Researcher: How does a helical binder grip a surface that mixes bulky aromatic side chains with charges and backbone groups that need polar partners? That is the problem at this site on HisH, a subunit of bacterial imidazole glycerol phosphate synthase.

The target is: MVAIVEYGAGNIRSLSNAIERIGGDYVVTSDPSLISAASHIILPGVGQAASVMCGVEERNLTKLIKSLNSPVLGICIGMQLLCSFSEEGDIGLLSVFDNRVVKLKSPGLKIPHMGWNRITKLRGPLFESIPEGEWFYFVHSYAPVISQETVAVTEYGCNFSSALNRRNFYGTQFHPEKSGAAGERFLKNFLNIDK

The starting minibinder is: TKMMIKMLKMMIKMYMKKMSKGRKKRARVVERMEKNGSNKKDEKELKRVKKELASIAAIMNELEYMLEEAKEEEREEEKQ

This is the structural model for those sequences.
């Protein structure tokens, strides 16, 4: 049973449909008991850092999320929430990852970064059977800097962390639920990670 | 316009199918190379398929851009 955490961020339907397509069972919830009992936790979303962080705090989920020992995957804003600080609103975050989230510095390129782009320098179980340079869907104006936790890199005028991992916490800047068969493989890989 | 938006969405869906087919072709070539060992013919085919996937992605990115522009034009037309 996968818990998709509800804290006011959008895009839950697309993610739920993707989990269903790969045969996963899920619940959308903000209930601490259901989240703690889940075999896998997903932090979804699209939204602004301050607004989404406010939703997490209002539901008293900050300590709960940080205390989880089951695999946790943050998608897009959900990954950024796991970082230490975001320039979007100049706000402190959950600090599971030490990375700062910074505005993309991509001279001559459109912001937001929207569309298909490659991921490279792949490390770890999330990328089993996913080749270097595989295409995933991105839509974002901010991204985590590169660090020792970086397990995928993407270039869009600058290099940024397209995926992060520390212990049981994982994150992606791309949307696997919008990335076709490669995104489905990625989600299957996440669901195959054991506690 | 609404007709242009509908057409662009349909084209993006078509290229998503092309992406899926290209990924399957790449997987078949890689599997063949792993079973039979690398040779010049398979390496050349793999390079061709990778270029095809990059071309499909580039087309989809242009279509996404055009779709966003069409949506913005629709919003401006509704204000008039």
């Amino acid at each position: 049973m996968v818990a998709i955490v509800e804290y006011g961020a959008g895009n839950i339907r697309s993610l739920s449909n993707a989990i269903e397509r790969i045969g996963g069972d899920y619940v959308v919830t903000s209930d601490p008991s259901l989240i703690s009992a889940a075999s896998h936790i997903i932090l979804p979303g699209v939204g602004q850092a301050a607004s989404v962080m406010c939703g997490v705090e209002e539901r008293n989920l900050t300590k709960l999320i940080k205390s989880l020992n089951s695999p946790v995957l943050g998608i897009c804003i959900g990954m950024q929430l796991l970082c230490s600080f975001s320039e979007e609103g100049d706000i402190g975050l959950l600090s599971v990852f030490d990375n700062r989230v910074v505005k993309l510095k991509s001279p001559g390129l459109k912001i937001p970064h929207m569309g298909w782009n490659r991921i490279t320098k792949l490390r770890g179980p999330l990328f089993e059977s996913i080749p270097e340079g595989e295409w995933f869907y991105f839509v974002h104006s901010y991204a985590p800097v590169i660090s020792q936790e970086t397990v995928a890199v993407t270039e869009y005028g600058c290099n940024f962390s397209s995926a992060l991992n520390r212990r049981n916490f994982y994150g992606t800047q791309f949307h696997p639920e919008k990335s076709g068969a490669a995104g489905e493989r990625f989600l299957k890989n996440f669901l195959n990670i054991d506690k | 316009t609404k007709m242009m938006i509908k057409m662009l969405k349909m084209m993006i869906k078509m290229y998503m199918k092309k992406m899926s087919k290209g990924r399957k072709k790449r997987a078949r070539v890689v599997e063949r190379m792993e079973k039979n060992g690398s040779n010049k013919k398979d390496e050349k085919e793999l390079k061709r398929v990778k270029k095809e996937l990059a071309s499909i992605a580039a087309i989809m990115n242009e279509l996404e851009y055009m779709l966003e522009e069409a949506k913005e034009e629709e919003r401006e037309e509704e204000k008039q």

Modeller: All the structures and binding effects discussed here are inferred by computation, not observed. Two binder helices meet the site. The first reaches the target's W116 and E134, while the second runs past its W135, W116, Y137 and K110.

Researcher: Take R23T+N61F+E64V+Y65Q. What do the original residues touch?

Modeller: The binder's R23 forms a salt bridge with the target's E134 and hydrogen bonds to the backbone of W135 and S179. N61 lies against G115 and W116, bonding to the W116 backbone, while E64 contacts Y137 and Y65 contacts K110. Predicted affinity decreases sharply, and no reliable binding arrangement emerges. Removing polar anchors from both helices may be responsible. The start remains the running best.

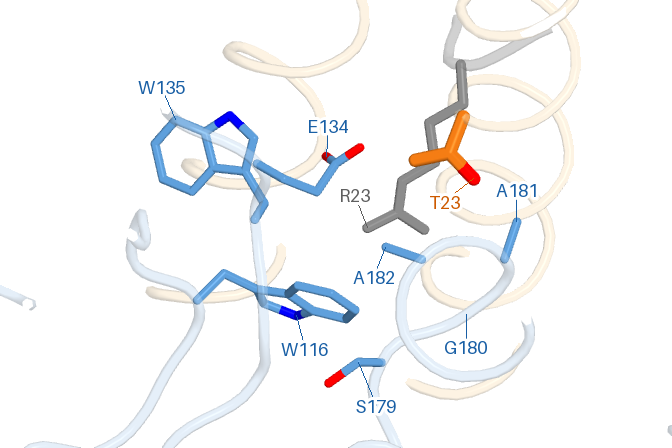
R23T near the target's E134, W135 and S179, with the old side chain gray, the new one orange and target residues blue. Here and below, any dashes link polar atoms that lie close in one sampled model; a bond that most other predictions lack is treated as absent in the text.

Researcher: What about A54N+M60F+E64F+Y65N?

Modeller: The binder's A54 rests on the target's W135, M60 on W116, E64 on Y137 and Y65 on K110. This mutant is predicted to be very harmful, leaving its placement uncertain. Two new rings may crowd the second helix, though no substitution can be singled out.

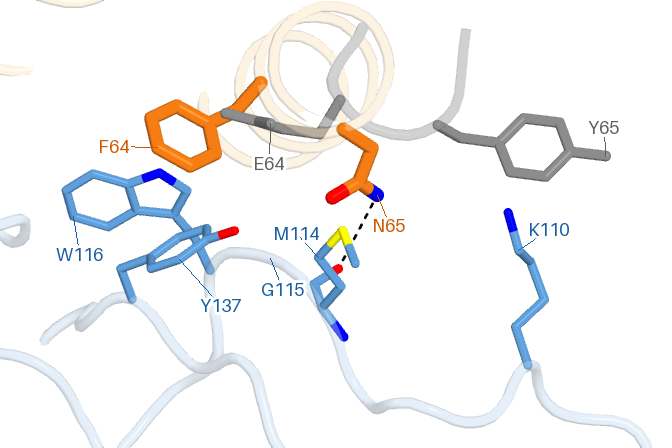
Y65N and E64F with the target's K110, W116 and Y137.

Researcher: And A54V+M60S+N61V?

Modeller: These replace the binder's A54, on the target's W135, and M60 and N61, both on W116. The set is expected to reduce affinity greatly, with no dependable complex. Serine offers little nonpolar surface, and valine cannot make asparagine's side-chain hydrogen bond, so the hold around W116 probably weakens.

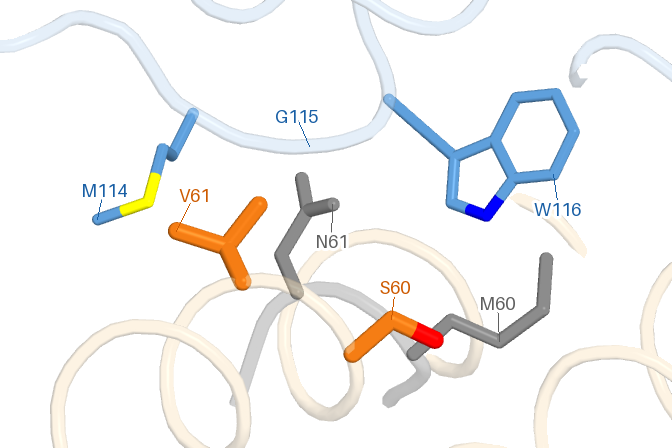
N61V and M60S beside the target's G115 and W116.

Researcher: How does A27W+A54E+E64L fare?

Modeller: The binder's A27 has no lasting contact, A54 touches the target's W135, and E64 touches Y137. Predicted affinity increases, making this the running best. W27 lies against the target's P131 and E134 and hydrogen bonds to E134. E54 keeps the W135 contact and adds a salt bridge to R118, while L64 only grazes M114, G115 and Y137. Elsewhere, the binder's M19 gains contact with W116 and Y65 bonds to the M114 backbone, although N61 loses its packing on W116. The added ring and charge pair are plausible contributors, but their effects are not separated.

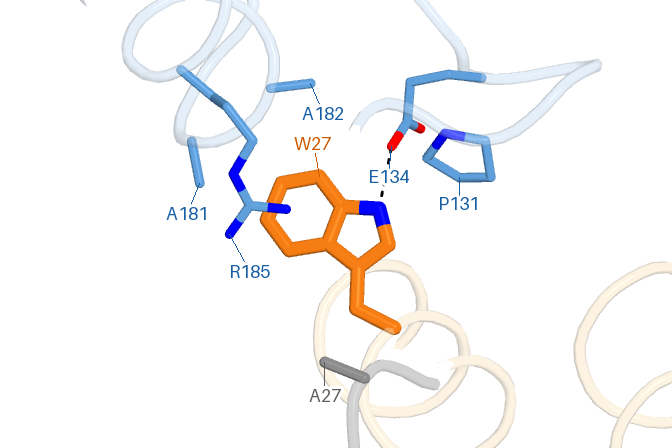
A27W with the target's P131, E134, A181, A182 and R185.

Researcher: On that design, what does M60I do?

Modeller: The binder's M60 sits against the target's W116. The substitution is computed to be strongly unfavorable, and the binder has no well-defined position. Both side chains are nonpolar, so shape is the likely issue. Methionine can bend along a ring, whereas isoleucine branches close to the backbone and has less reach.

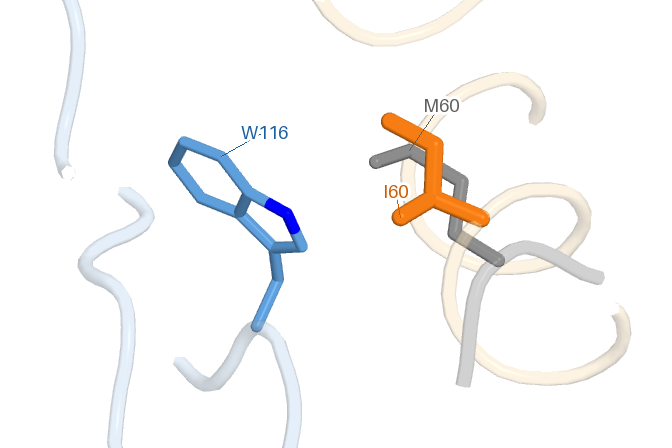
M60I beside the target's W116.

Researcher: Consider E54D+N61R+Y65N.

Modeller: The binder's E54 pairs with the target's R118 and touches W135, and N61 bonds to the W116 backbone. Y65 lies on K110 and M114, bonding to the backbone of P112 and M114. The mutant is expected to hurt badly and yields no trustworthy pose. Aspartate keeps the charge but shortens its reach, arginine may be too long for a close backbone contact, and asparagine gives up the ring.

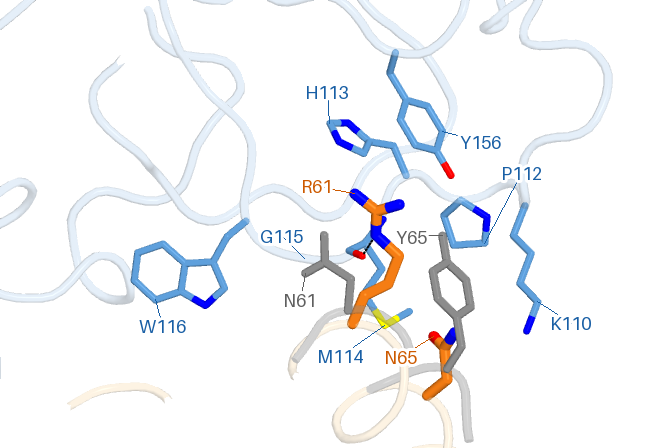
Y65N and N61R near the target's K110, P112, M114 and W116.

Researcher: What happens with R23K+R26Y+M60I+Y65W?

Modeller: The binder's R23 and R26 both pair with the target's E134, and R23 also bonds to the W135 and S179 backbone. M60 covers W116, and Y65 holds the stretch from K110 to M114. Predicted affinity decreases greatly, although a pose remains. K23 keeps the salt bridge and touches W135 but loses the backbone bonds. Y26 trades its salt bridge for contact with P131 and a bond to the E132 backbone. I60 still meets W116, while W65 spreads over K110, I111, P112 and M114 without tyrosine's hydrogen bonds. The thinner polar network may matter, but M60I is already unfavorable alone.

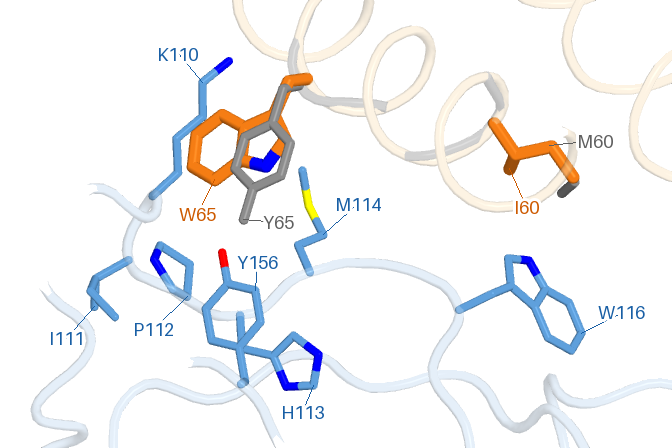
Y65W and M60I with the target's K110, I111, P112, M114 and W116.

Researcher: And R26Y+E54R+L64F+E68L?

Modeller: The binder's R26 and E54 form salt bridges with the target's E134 and R118, respectively. L64 brushes M114, G115 and Y137, and E68 rests on M114. The combination is predicted to be very harmful, with no credible placement. It removes both charge pairs and would put a positive charge near R118, which could repel the binder.

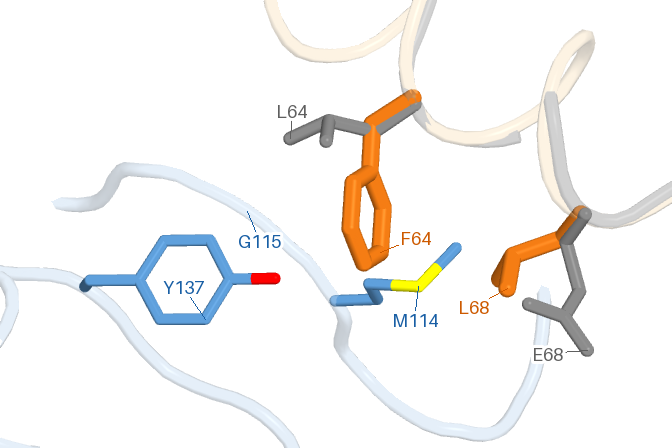
L64F and E68L, overlaid on the earlier design's pose, near the target's M114, G115 and Y137.

Researcher: What is the prediction for L53Q+M60F+Y65N?

Modeller: The binder's L53 skims the target's W135, M60 meets W116, and Y65 lies on K110 and M114. A large decrease in affinity is predicted, and the complex is poorly defined. A rigid ring at 60 may fit badly, while a small residue at 65 probably leaves the target's loop uncovered.

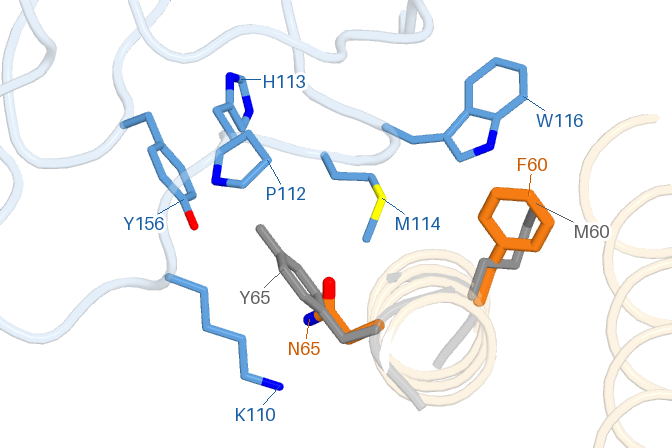
Y65N and M60F, superimposed on the earlier design's pose, with the target's K110, M114 and W116.

Researcher: What about Y65F alone?

Modeller: The binder's Y65 contacts the target's K110 and M114 and bonds to the P112 and M114 backbone. This substitution is expected to reduce affinity. F65 keeps only the K110 contact, and the binder's M19 loses W116. Deleting the hydroxyl apparently costs the ring its hold on this stretch, with no extra surface to compensate.

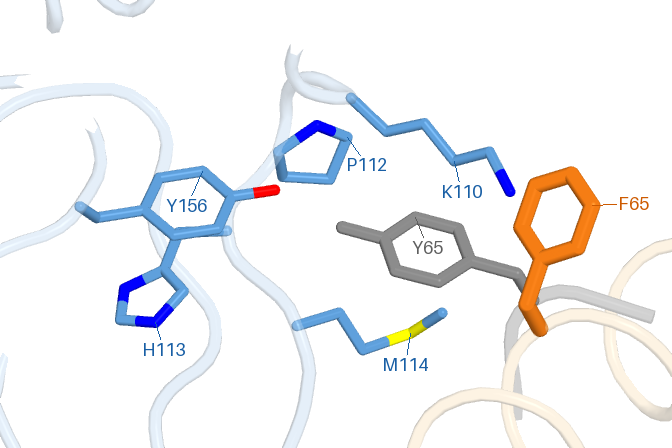
Y65F beside the target's K110, P112 and M114.

Researcher: How about W27A+L53Q+K79R?

Modeller: The binder's W27 touches the target's P131 and bonds to E134, L53 just reaches W135, and K79 has no persistent contact. The mutant is computed to be unfavorable. A27 and R79 make no stable contacts, Q53 rests on W135, and the binder's M19 again loses W116. Losing the large ring is the likeliest cause, though it is not isolated.

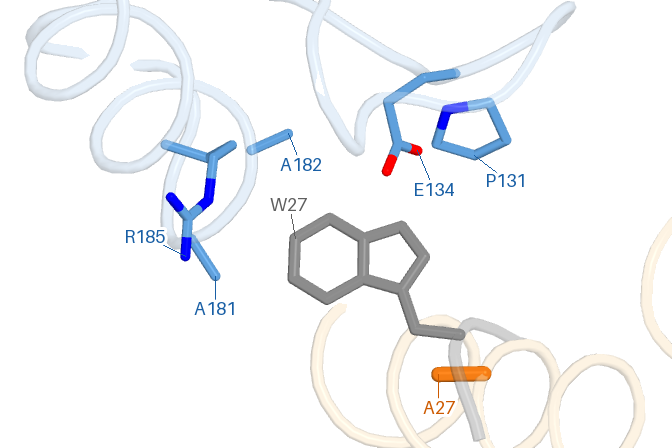
W27A with the target's P131, E134 and A182.

Researcher: Take W27V+L53Q+Y65W+E73A.

Modeller: The binder's W27 meets the target's P131 and E134, L53 grazes W135, and Y65 holds the K110 to M114 stretch. E73 has no regular partner. This set is expected to hurt severely, with no convincing pose. Valine can replace neither tryptophan's surface nor its hydrogen bond, which may explain part of the loss.

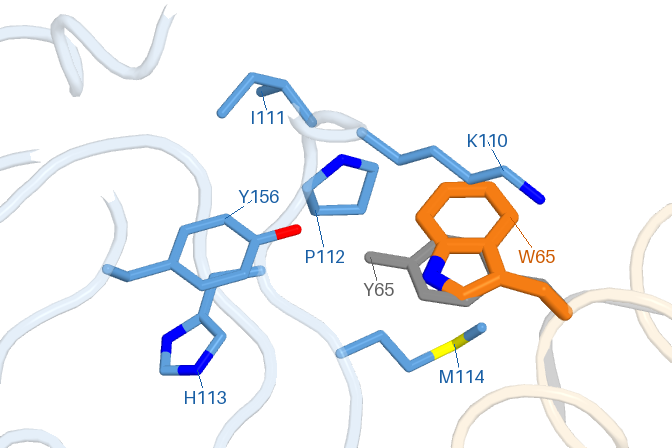
Y65W near the target's K110, I111, P112 and M114.

Researcher: What does M60F+E62Q+E68R do?

Modeller: The binder's M60 contacts the target's W116, E62 forms a salt bridge with K110, and E68 touches M114. Predicted affinity decreases steeply, and the binding geometry is uncertain. Phenylalanine may again be a poor fit at 60, and the other substitutions make the helix more positive near the target's lysine.

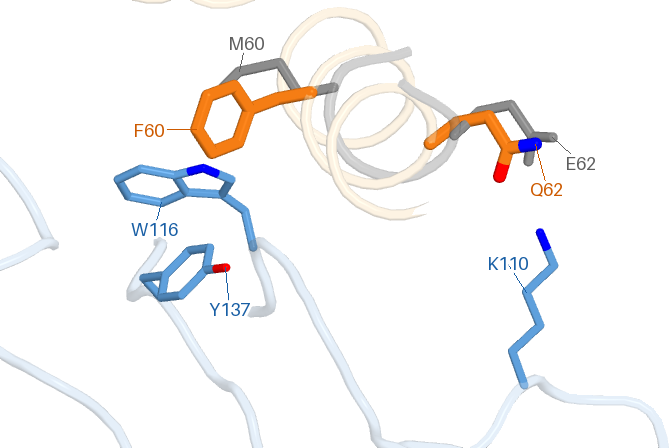
E62Q and M60F, laid over the earlier design's pose, with the target's K110, W116 and Y137.

Researcher: And R26Y+E62H+L64F+E68M?

Modeller: The binder's R26 pairs with the target's E134 and E62 with K110, while L64 and E68 lie by M114. Together the substitutions are computed to be highly unfavorable, giving no reliable complex. Each helix gives up a charge pair, and the added nonpolar surface seemingly cannot compensate.

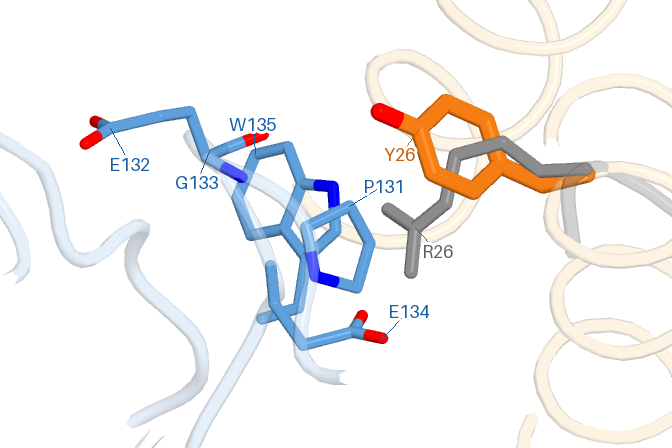
R26Y, placed on the earlier design's pose, near the target's P131, E132 and E134.

Researcher: Consider M19Q+E54Q+M60R+L64M.

Modeller: The binder's M19 and M60 both contact the target's W116, E54 pairs with R118, and L64 skims M114, G115 and Y137. The mutant is predicted to be very harmful, with its position unresolved. Polar replacements for both methionines probably spoil the packing around W116, and glutamine at 54 has no charge to offer R118.

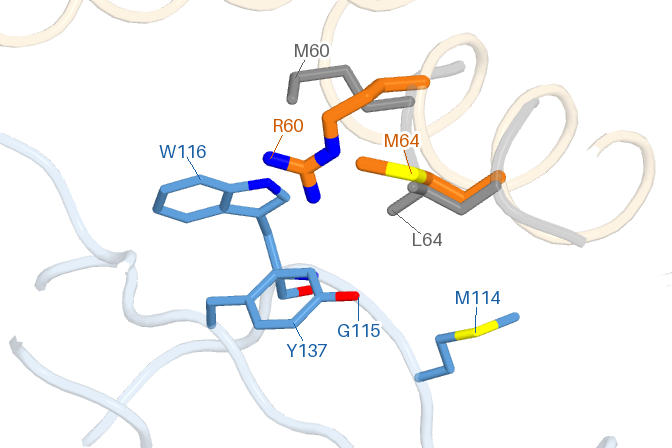
L64M and M60R, overlaid on the earlier design's pose, with the target's M114, W116 and Y137.

Researcher: What about L53Q by itself?

Modeller: The binder's L53 makes only glancing contact with the target's W135. The substitution is predicted to be helpful and gives a new running best. Q53 is just as marginal against W135, while the binder's R23 gains contact with A182. Glutamine may suit a partly exposed position, but the contacts do not clearly explain the gain. The result suggests that the earlier losses involving L53Q come from the accompanying substitutions.

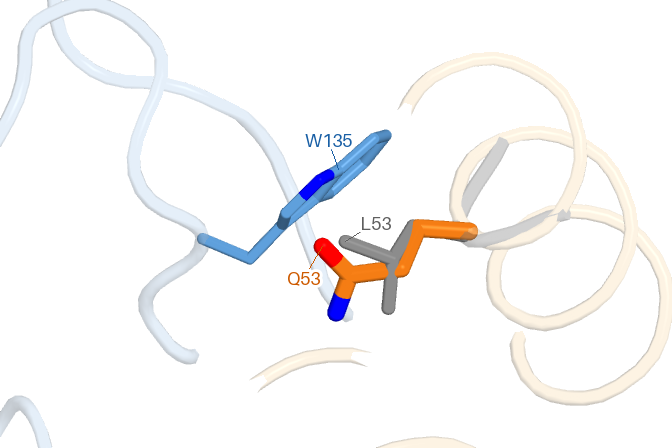
L53Q beside the target's W135.

Researcher: With that carried forward, how does M16E+V30I+Y65W+E68H fare?

Modeller: The binder's M16 touches the target's W116, V30 has no consistent contact, and E68 rests on M114. Y65 contacts K110 and M114, bonding to the P112 and M114 backbone and, in this design, to Y156. The mutant is expected to enhance affinity and becomes the running best. E16 has no lasting contact, I30 reaches P131, H68 stays on M114, and Q53 now sits against W135. W65 gives up the hydrogen bonds but covers K110, I111, P112 and M114, so broader packing may supply the compensation that phenylalanine lacks. Y65W also appears in two unfavorable mutants, however, and no single substitution can take the credit.

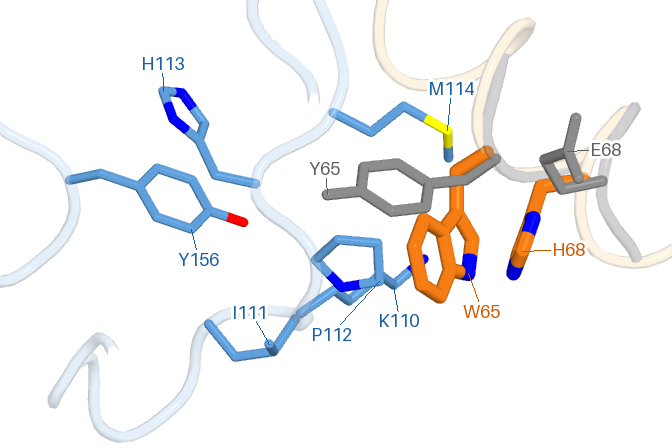
Y65W and E68H with the target's K110, I111, P112 and M114.

Researcher: Which design is best overall?

Modeller: That one, which carries M16E+A27W+V30I+L53Q+A54E+E64L+Y65W+E68H relative to the start. Its predicted affinity is far higher, and its interface is modelled with confidence.

Its sequence is: TKMMIKMLKMMIKMYEKKMSKGRKKRWRVIERMEKNGSNKKDEKELKRVKKEQESIAAIMNELLWMLHEAKEEEREEEKQ

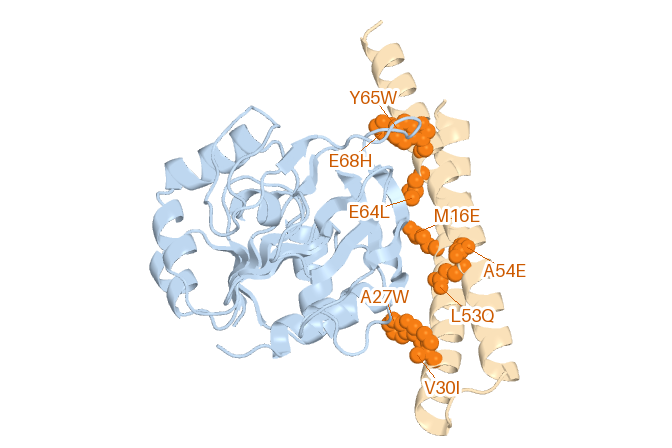
The final complex, with the target pale blue, the binder pale orange and side chains that differ from the start as orange spheres.

Researcher: What does this target want from a binder?

Modeller: The predictions favor flexible nonpolar packing on the target's W116, supplied by the binder's M19 and M60, with N61 bonding to the backbone there. The target's W135 is flanked by the binder's M19, Q53, E54 and small A57.

They also favor matched charges, with the binder's R23 and R26 at the target's E134 and its E54 at R118. R23 adds backbone hydrogen bonds to W135 and S179.

Large aromatics suit both ends of the interface. In the final model, the binder's W27 bonds to the target's E134 and covers A181, A182 and R185, with I30 on P131 nearby. Position 65 appears to need either tyrosine's hydrogen bonds or tryptophan's breadth against the K110 to M114 stretch.

The predictions argue most directly against isoleucine at 60 and phenylalanine at 65. The combined mutants give less certain warnings against other replacements of M60, shrinking 27 or 65, replacing N61, and removing or reversing the paired charges.